The target was an ANR family transcriptional regulator from Vibrio.

Target sequence: MINQESPRYQSRAESARKQEINGQFELAFVSWSAAAESALCGQNRHWAQARADHCRAKIATQRRAQEMQEVVHV

Starting antibody Fv, numbered sequentially along each chain: VH: QVQLVQSGAEVKKPGASVKVSCKASGYSINDFLIHWVRQAPGQRLEWMGWILPILDITKYSQKFQGRVTITRDTSASTAYMELSSLRSEDTAVYYCAGNGNPLFYLEPMKYWGQGTLVTVSS VL: DIQMTQSPSTLSASVGDRVTITCRASQSIGFSLAWYQQKPGKAPKLLIYDASSLQSGVPSRFSGSGSGTEFTLTISSLQPDDFATYYCQQGNYNSSTFGQGTKVEIK

This is the structural model for those sequences.
């Protein structure tokens, strides 16, 4: 079997991969979360959720860095 | 039962701004990805943008980029859409819509607010 | 942005007719297509999601098909309650686009 996964998962995961590579972690989080819900394969669902969690952590880091920058520019 | 309840109709002059609210009841707004969609009289539905309130993530339609701001107040379970530099062609019914999926914030737009008429006239 | 084109713009049909509305995307959207019904003065109502999945509470005379760039909404036997405007909508979580609508007039 070459591919048992849903086309919806594949499309969403590809978008998420591109967004993540480009540093667009907010959009990537949304795309990975949607991919996880669409996954038919348990391995793919867990992978997409792990990537979504990674993107969420990156978002938090970016926002903390931005907040420190704003305090310096008072 | 999930309801999205919007603020009342508004009349504005050209150049002003309008801010429409969308309050979720039955679910926390953090359970939604909230879209804003407008419809001018006799015209198609036009997507303006969305917000994911739990993380304050927004995406805007390119047409409205620079004029629209979508925000939220999680303690009030409310999303807001503000459209600035109003023109007569912005006269429309403005809707908020979402899916209410407690696990993920997916399309489609299952739940719709009642709509808010914004009239822009001089 | 992905363009969504519906046809026809207006359709006149009699009760009992089979009605087909088409929606074309400017690039592949996989199965990420929804169909909505809107009656005058009301918010849109979701009929079909994921191209072919019937939303709970929607009559079985409504069906959707297609993938990629070409999609159809079919009403197998038009009823008086089906007089409305129908919209397709593509939406991944990056953006969303509606078709221009198809007004179904019962005559």
């Amino acid at each position: 079997m070459i591919n048992q996964e849903s086309p919806r998962y594949q499309s969403r995961a590809e978008s998420a991969r591109k967004q993540e590579i480009n540093g667009q972690f907010e959009l990537a989080f949304v795309s990975w979360s949607a991919a996880a819900e669409s996954a038919l394969c348990g391995q793919n669902r867990h992978w997409a959720q792990a990537r979504a969690d990674h993107c969420r952590a990156k978002i938090a880091t970016q926002r903390r860095a931005q907040e420190m920058q704003e305090v310096v520019h008072v | 039962q999930v309801q999205l309840v919007q603020s009342g109709a508004e009349v504005k002059k050209p150049g002003a701004s309008v801010k429409v609210s969308c309050k979720a009841s039955g679910y926390s707004i953090n359970d939604f990805l909230i879209h804003w969609v407008r419809q001018a009289p006799g015209q198609r539905l036009e997507w303006m943008g969305w917000i994911l309130p739990i993380l304050d993530i927004t995406k805007y339609s390119q047409k409205f980029q620079g004029r629209v701001t979508i925000t939220r107040d999680t303690s009030a379970s409310t999303a807001y859409m503000e459209l600035s530099s109003l023109r007569s062609e912005d006269t429309a019914v403005y809707y908020c819509a979402g899916n209410g999926n407690p696990l993920f914030y997916l399309e489609p737009m299952k739940y719709w607010g009642q709509g808010t008429l914004v009239t822009v006239s001089s | 942005d992905i363009q969504m084109t519906q046809s026809p713009s207006t359709l006149s049909a009699s009760v009992g007719d089979r009605v087909t509305i088409t929606c074309r995307a400017s690039q592949s959207i996989g199965f990420s297509l929804a169909w909505y019904q809107q009656k005058p003065g009301k918010a849109p109502k979701l009929l079909i999601y994921d191209a072919s999945s019937l939303q709970s509470g929607v009559p079985s005379r409504f069906s959707g098909s297609g993938s990629g760039t070409e999609f159809t909404l079919t009403i197998s036997s038009l009823q008086p309650d089906d007089f409305a405007t129908y919209y397709c909508q593509q939406g991944n979580y990056n953006s969303s686009t509606f078709g221009q609508g198809t007004k179904v007039e019962i005559k």

All structures and binding outcomes here were computed, not measured.

The first candidate combined VH L55D with VL N94M and was predicted to bind far more weakly than its parent, the starting design. VH L55 had rested against target F29 and R56, with a backbone hydrogen bond to R63, while VL N94 had hydrogen-bonded to target Q19. No reliable pose emerged, and this candidate alone could not separate the two edits.

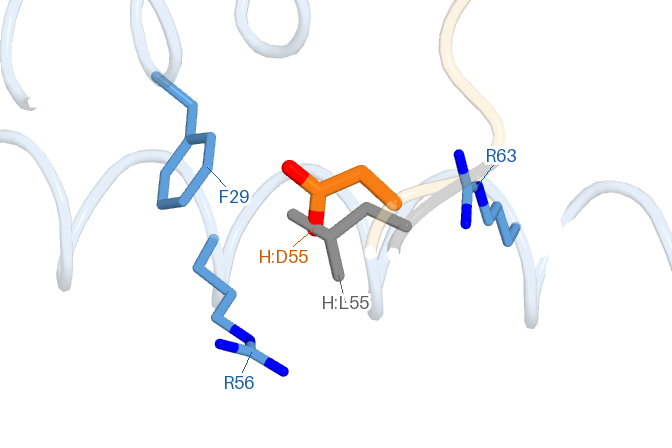
VH L55D, overlaid on the parent's pose near target F29, R56 and R63, with the old side chain gray, the new one orange and target residues blue. These views use one predicted model apiece and draw its polar contacts as dashes; the text counts only contacts that most of the models share.

VH D56E/I57Y was predicted to bind more weakly. In the parent, VH D56 made a backbone hydrogen bond to target R63, and VH I57 lay against target E26. Two larger side chains may have crowded this part of CDR-H2, but their placement was uncertain and either could have been responsible.

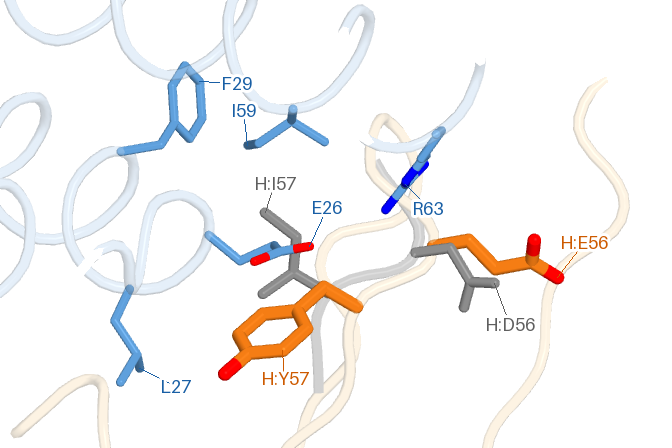
VH D56E/I57Y with target E26, L27, F29, I59 and R63.

VL N94A left predicted binding about the same and was not kept. Alanine gave up the hydrogen bond to target Q19 and made no lasting contact, while neighboring VL Y93 gained one with target S31. The asparagine's hydrogen bond therefore looked dispensable.

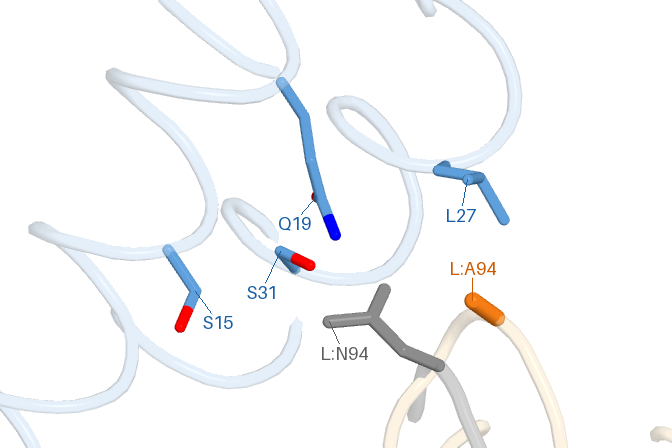
VL N94A with target S15, Q19, L27 and S31.

With VH L55G, the antibody was predicted to bind far more weakly. Glycine removed the side chain that had met target F29 and R56, and the complex could not be modelled with confidence. Since glycine can still form backbone hydrogen bonds, the likelier cause was lost nonpolar packing, perhaps along with a floppier loop.

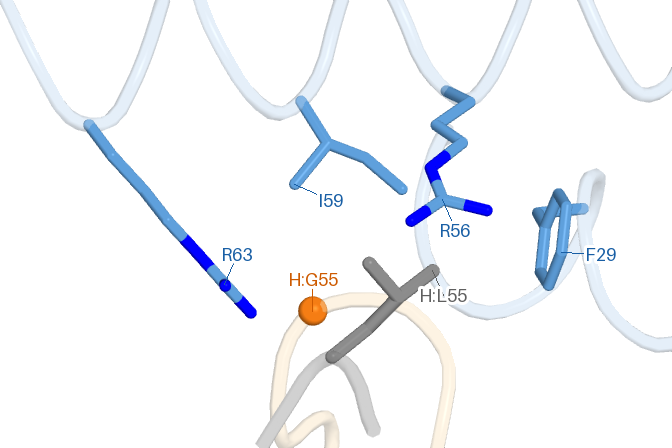
VH L55G, overlaid on the parent's pose, with target F29, R56, I59 and R63.

The VH W50L candidate was predicted to bind more weakly. The tryptophan had covered target L27 and V30, two nonpolar residues about a helical turn apart. Leucine is also hydrophobic but may have been too small to cover that patch, though there was no dependable pose to confirm it.

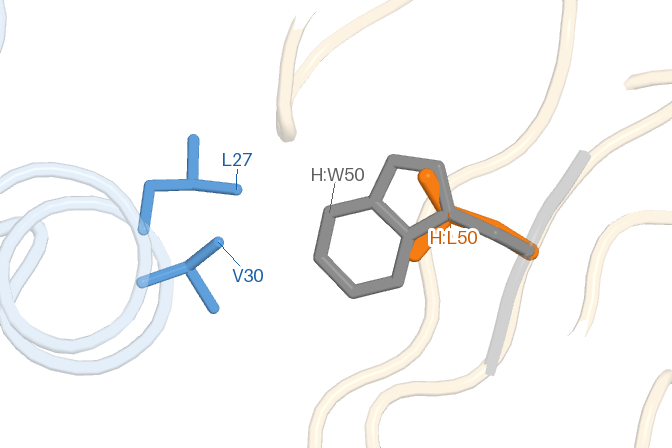
VH W50L, overlaid on the parent's pose, with target L27 and V30.

VH L55E was predicted to bind far more weakly. Glutamate might seem a natural partner for target R56 or R63, but no convincing arrangement appeared. The edit probably put a charge where leucine had offered a nonpolar surface to the ring of target F29.

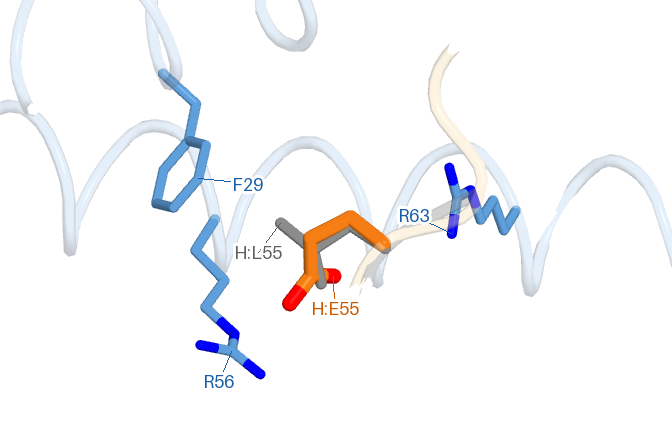
VH L55E, overlaid on the parent's pose, with target F29, R56 and R63.

In CDR-L2, VL D50G weakened predicted binding. The aspartate had sat against target R8 and formed a salt bridge with it. The new pose was uncertain, but glycine has no charge to offer an arginine, which suggested that the ion pair had been useful.

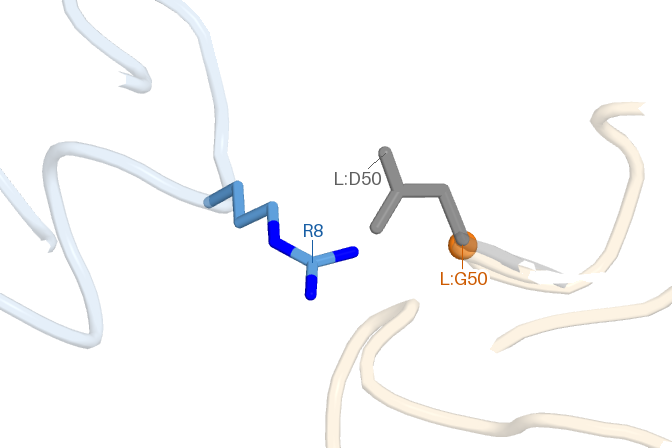
VL D50G, overlaid on the parent's pose, with target R8.

The VL S32R candidate was predicted to bind far more weakly. The small serine had only grazed target R8, and the arginine version could not be placed reliably. A long, positive side chain near target R8 and R12 plausibly brought both crowding and repulsion.

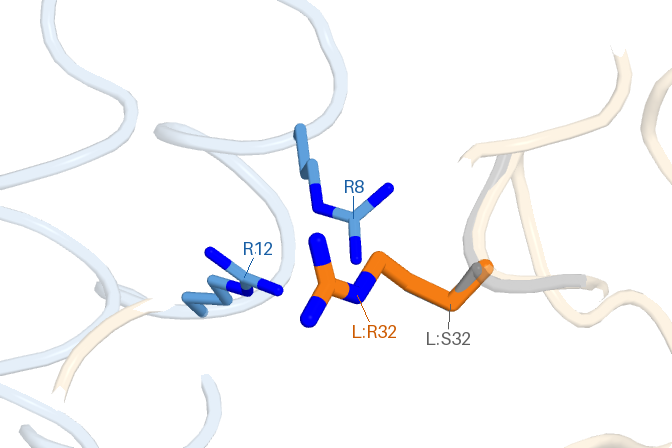
VL S32R, overlaid on the parent's pose, with target R8 and R12.

For VH L52H, the prediction was far weaker binding. Like VH L55, this leucine had leaned on target F29. Histidine is more polar and differently shaped, so it may have matched the phenyl ring poorly, although its own contacts remained unresolved.

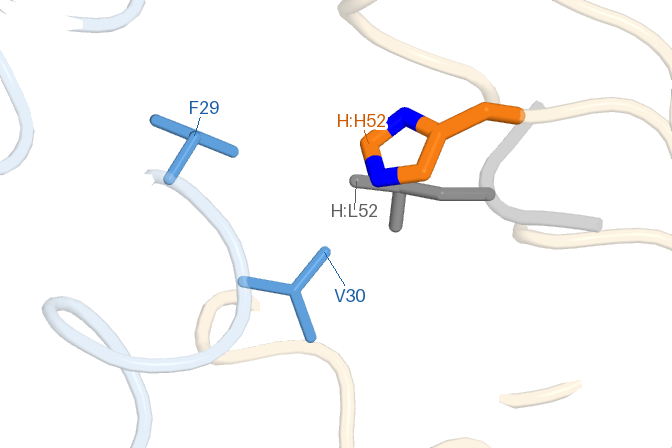
VH L52H with target F29 and V30.

VH L55Q was predicted to bind far more weakly. No trustworthy pose replaced the leucine's contacts with target F29 and R56. Because glutamine is neutral, negative charge could not be the whole problem at this position. Taken together, the glycine, glutamate and glutamine results pointed to a need for hydrophobic bulk, which also fit the earlier candidate containing aspartate.

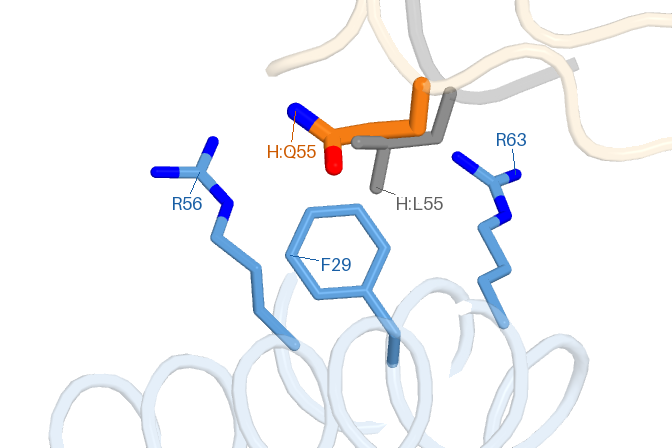
VH L55Q with target F29, R56 and R63.

In CDR-L1, VL F31D was predicted to bind more tightly and became the parent. Phenylalanine had touched target P7, whereas aspartate lay against target R8 and formed a salt bridge with it. VL N92 also gained a hydrogen bond to target S11. Alongside VL D50G and VL S32R, this suggested that target R8 favored acidic neighbors.

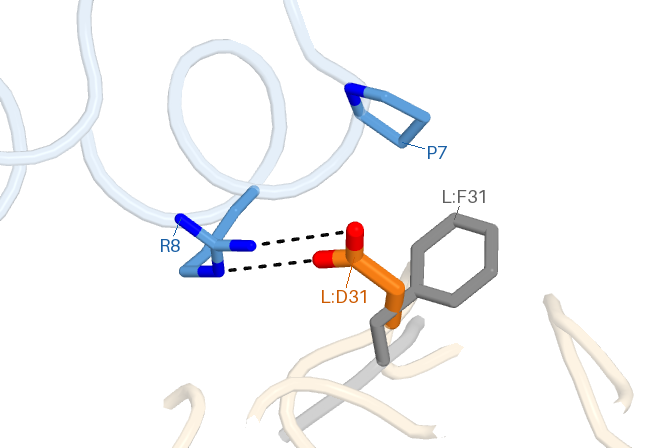
VL F31D with target P7 and R8.

VH N101F was predicted to bind more weakly than this new parent. The asparagine had hydrogen-bonded to target E37 in the starting design, but by now had no persistent contact, and phenylalanine found none either. Elsewhere, VH W50 and VH K59 lost touch with target L27, and VL N92 lost its bond to target S11. The bulky ring may have acted indirectly, by shifting how the antibody sat.

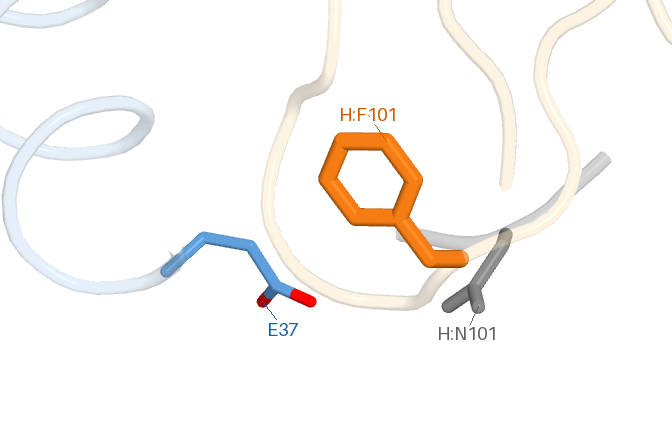
VH N101F with target E37.

The VH L103E candidate was predicted to bind more tightly, and the edit was carried forward with VL F31D. Leucine had pressed against target E37, while glutamate only brushed it. These contacts did not explain the gain, since no new interaction appeared and two acidic side chains would ordinarily repel.

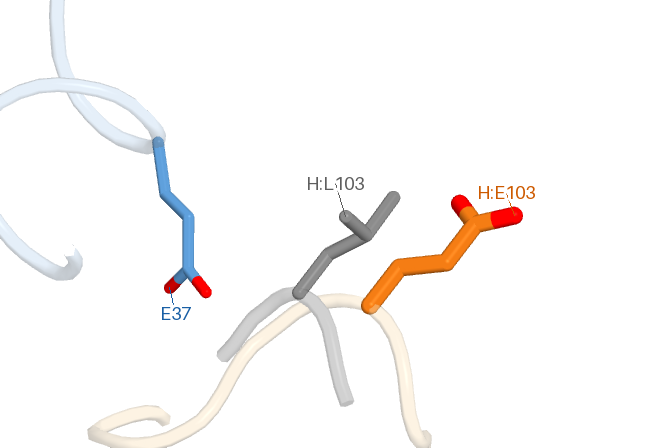
VH L103E with target E37.

With VH I57W, the antibody was predicted to bind more weakly. Isoleucine had fitted against target E26 and V30, but tryptophan met target W47, A50, R51 and H54 in a different pose. The original site may have lacked room for a large aromatic ring, a reading also consistent with VH D56E/I57Y.

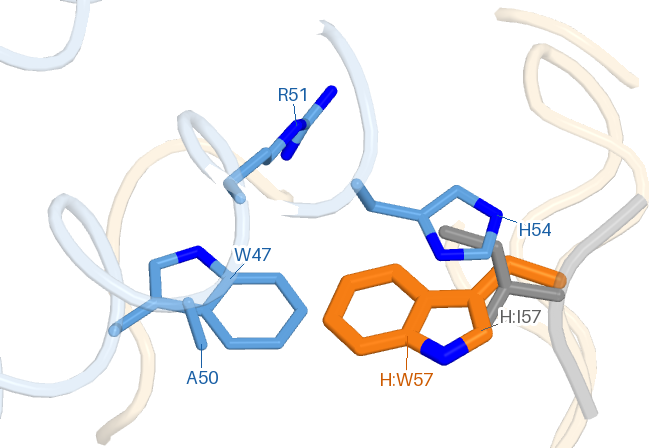
VH I57W, with the parent overlaid on the candidate's pose, beside target W47, A50, R51 and H54.

VH G100N was predicted to bind far more weakly. The glycine had no consistent contact with the target and the candidate had no reliable pose, so contacts offered no explanation. Glycine allows tight turns and close packing, and CDR-H3 may have depended on that for its shape.

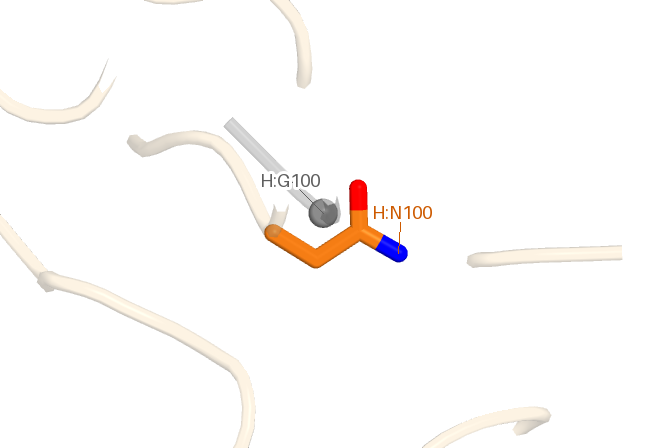
VH G100N, overlaid on the parent's pose, with no target residue near enough to draw.

Pairing VH Y105L with VL N94L gave a candidate predicted to bind more tightly, and both edits were kept. VH L105 lost the tyrosine's contact with target S33 but retained the backbone hydrogen bond to target E37. VL L94 exchanged hydrogen bonds to target Q19 and S31 for packing against L27 and V30, a nonpolar patch that alanine had not engaged.

The surroundings adjusted too. VH L106 gained contact with target R12, VL N92 made a backbone hydrogen bond to the same arginine, and VL Y93 settled against target S11. Meanwhile, VH W50 lost contact with target L27, and VL D31 stopped packing against target R8 but kept its salt bridge. The new hydrophobic contact at VL L94 was a plausible contributor, but neither edit was tried alone.

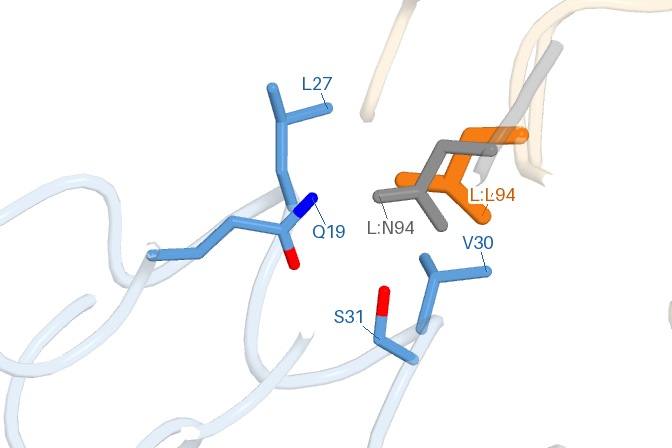
VL N94L with target Q19, L27, V30 and S31.

The best design overall carried VH L103E/Y105L and VL F31D/N94L. It was predicted to bind far more tightly than the starting antibody, with a confidently modelled interface.

Final sequence: VH: QVQLVQSGAEVKKPGASVKVSCKASGYSINDFLIHWVRQAPGQRLEWMGWILPILDITKYSQKFQGRVTITRDTSASTAYMELSSLRSEDTAVYYCAGNGNPEFLLEPMKYWGQGTLVTVSS VL: DIQMTQSPSTLSASVGDRVTITCRASQSIGDSLAWYQQKPGKAPKLLIYDASSLQSGVPSRFSGSGSGTEFTLTISSLQPDDFATYYCQQGNYLSSTFGQGTKVEIK

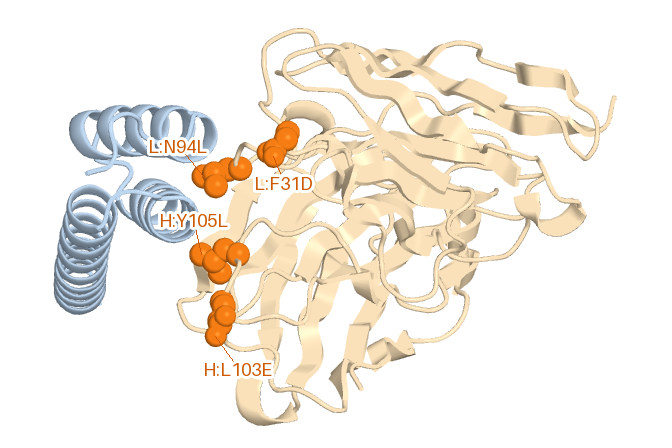
The whole final complex, with the target pale blue, the binder pale orange and side chains that differ from the start as orange spheres.

Against this target, the predictions favored hydrophobic side chains along the helix bearing L27, F29 and V30. That meant leucines at VH 52 and 55 against target F29, and tryptophan at VH 50 and isoleucine at VH 57 against target V30. They also favored aspartates at VL 31 and 50, both paired with target R8. Backbone hydrogen bonds tied CDR-H2 to target R63, CDR-H3 to target E37 and CDR-L3 to target R12. Leucines at VL 94 and VH 105 were favored as a pair, and glutamate at VH 103 for reasons that stayed unclear.

The predictions argued against polar replacements at VH 52 or 55, and against trimming VH W50, VH L55 or VL D50. They also disfavored large aromatic rings at VH 57 or 101, arginine at VL 32 beside the target's own arginines, and asparagine in place of the glycine at VH 100.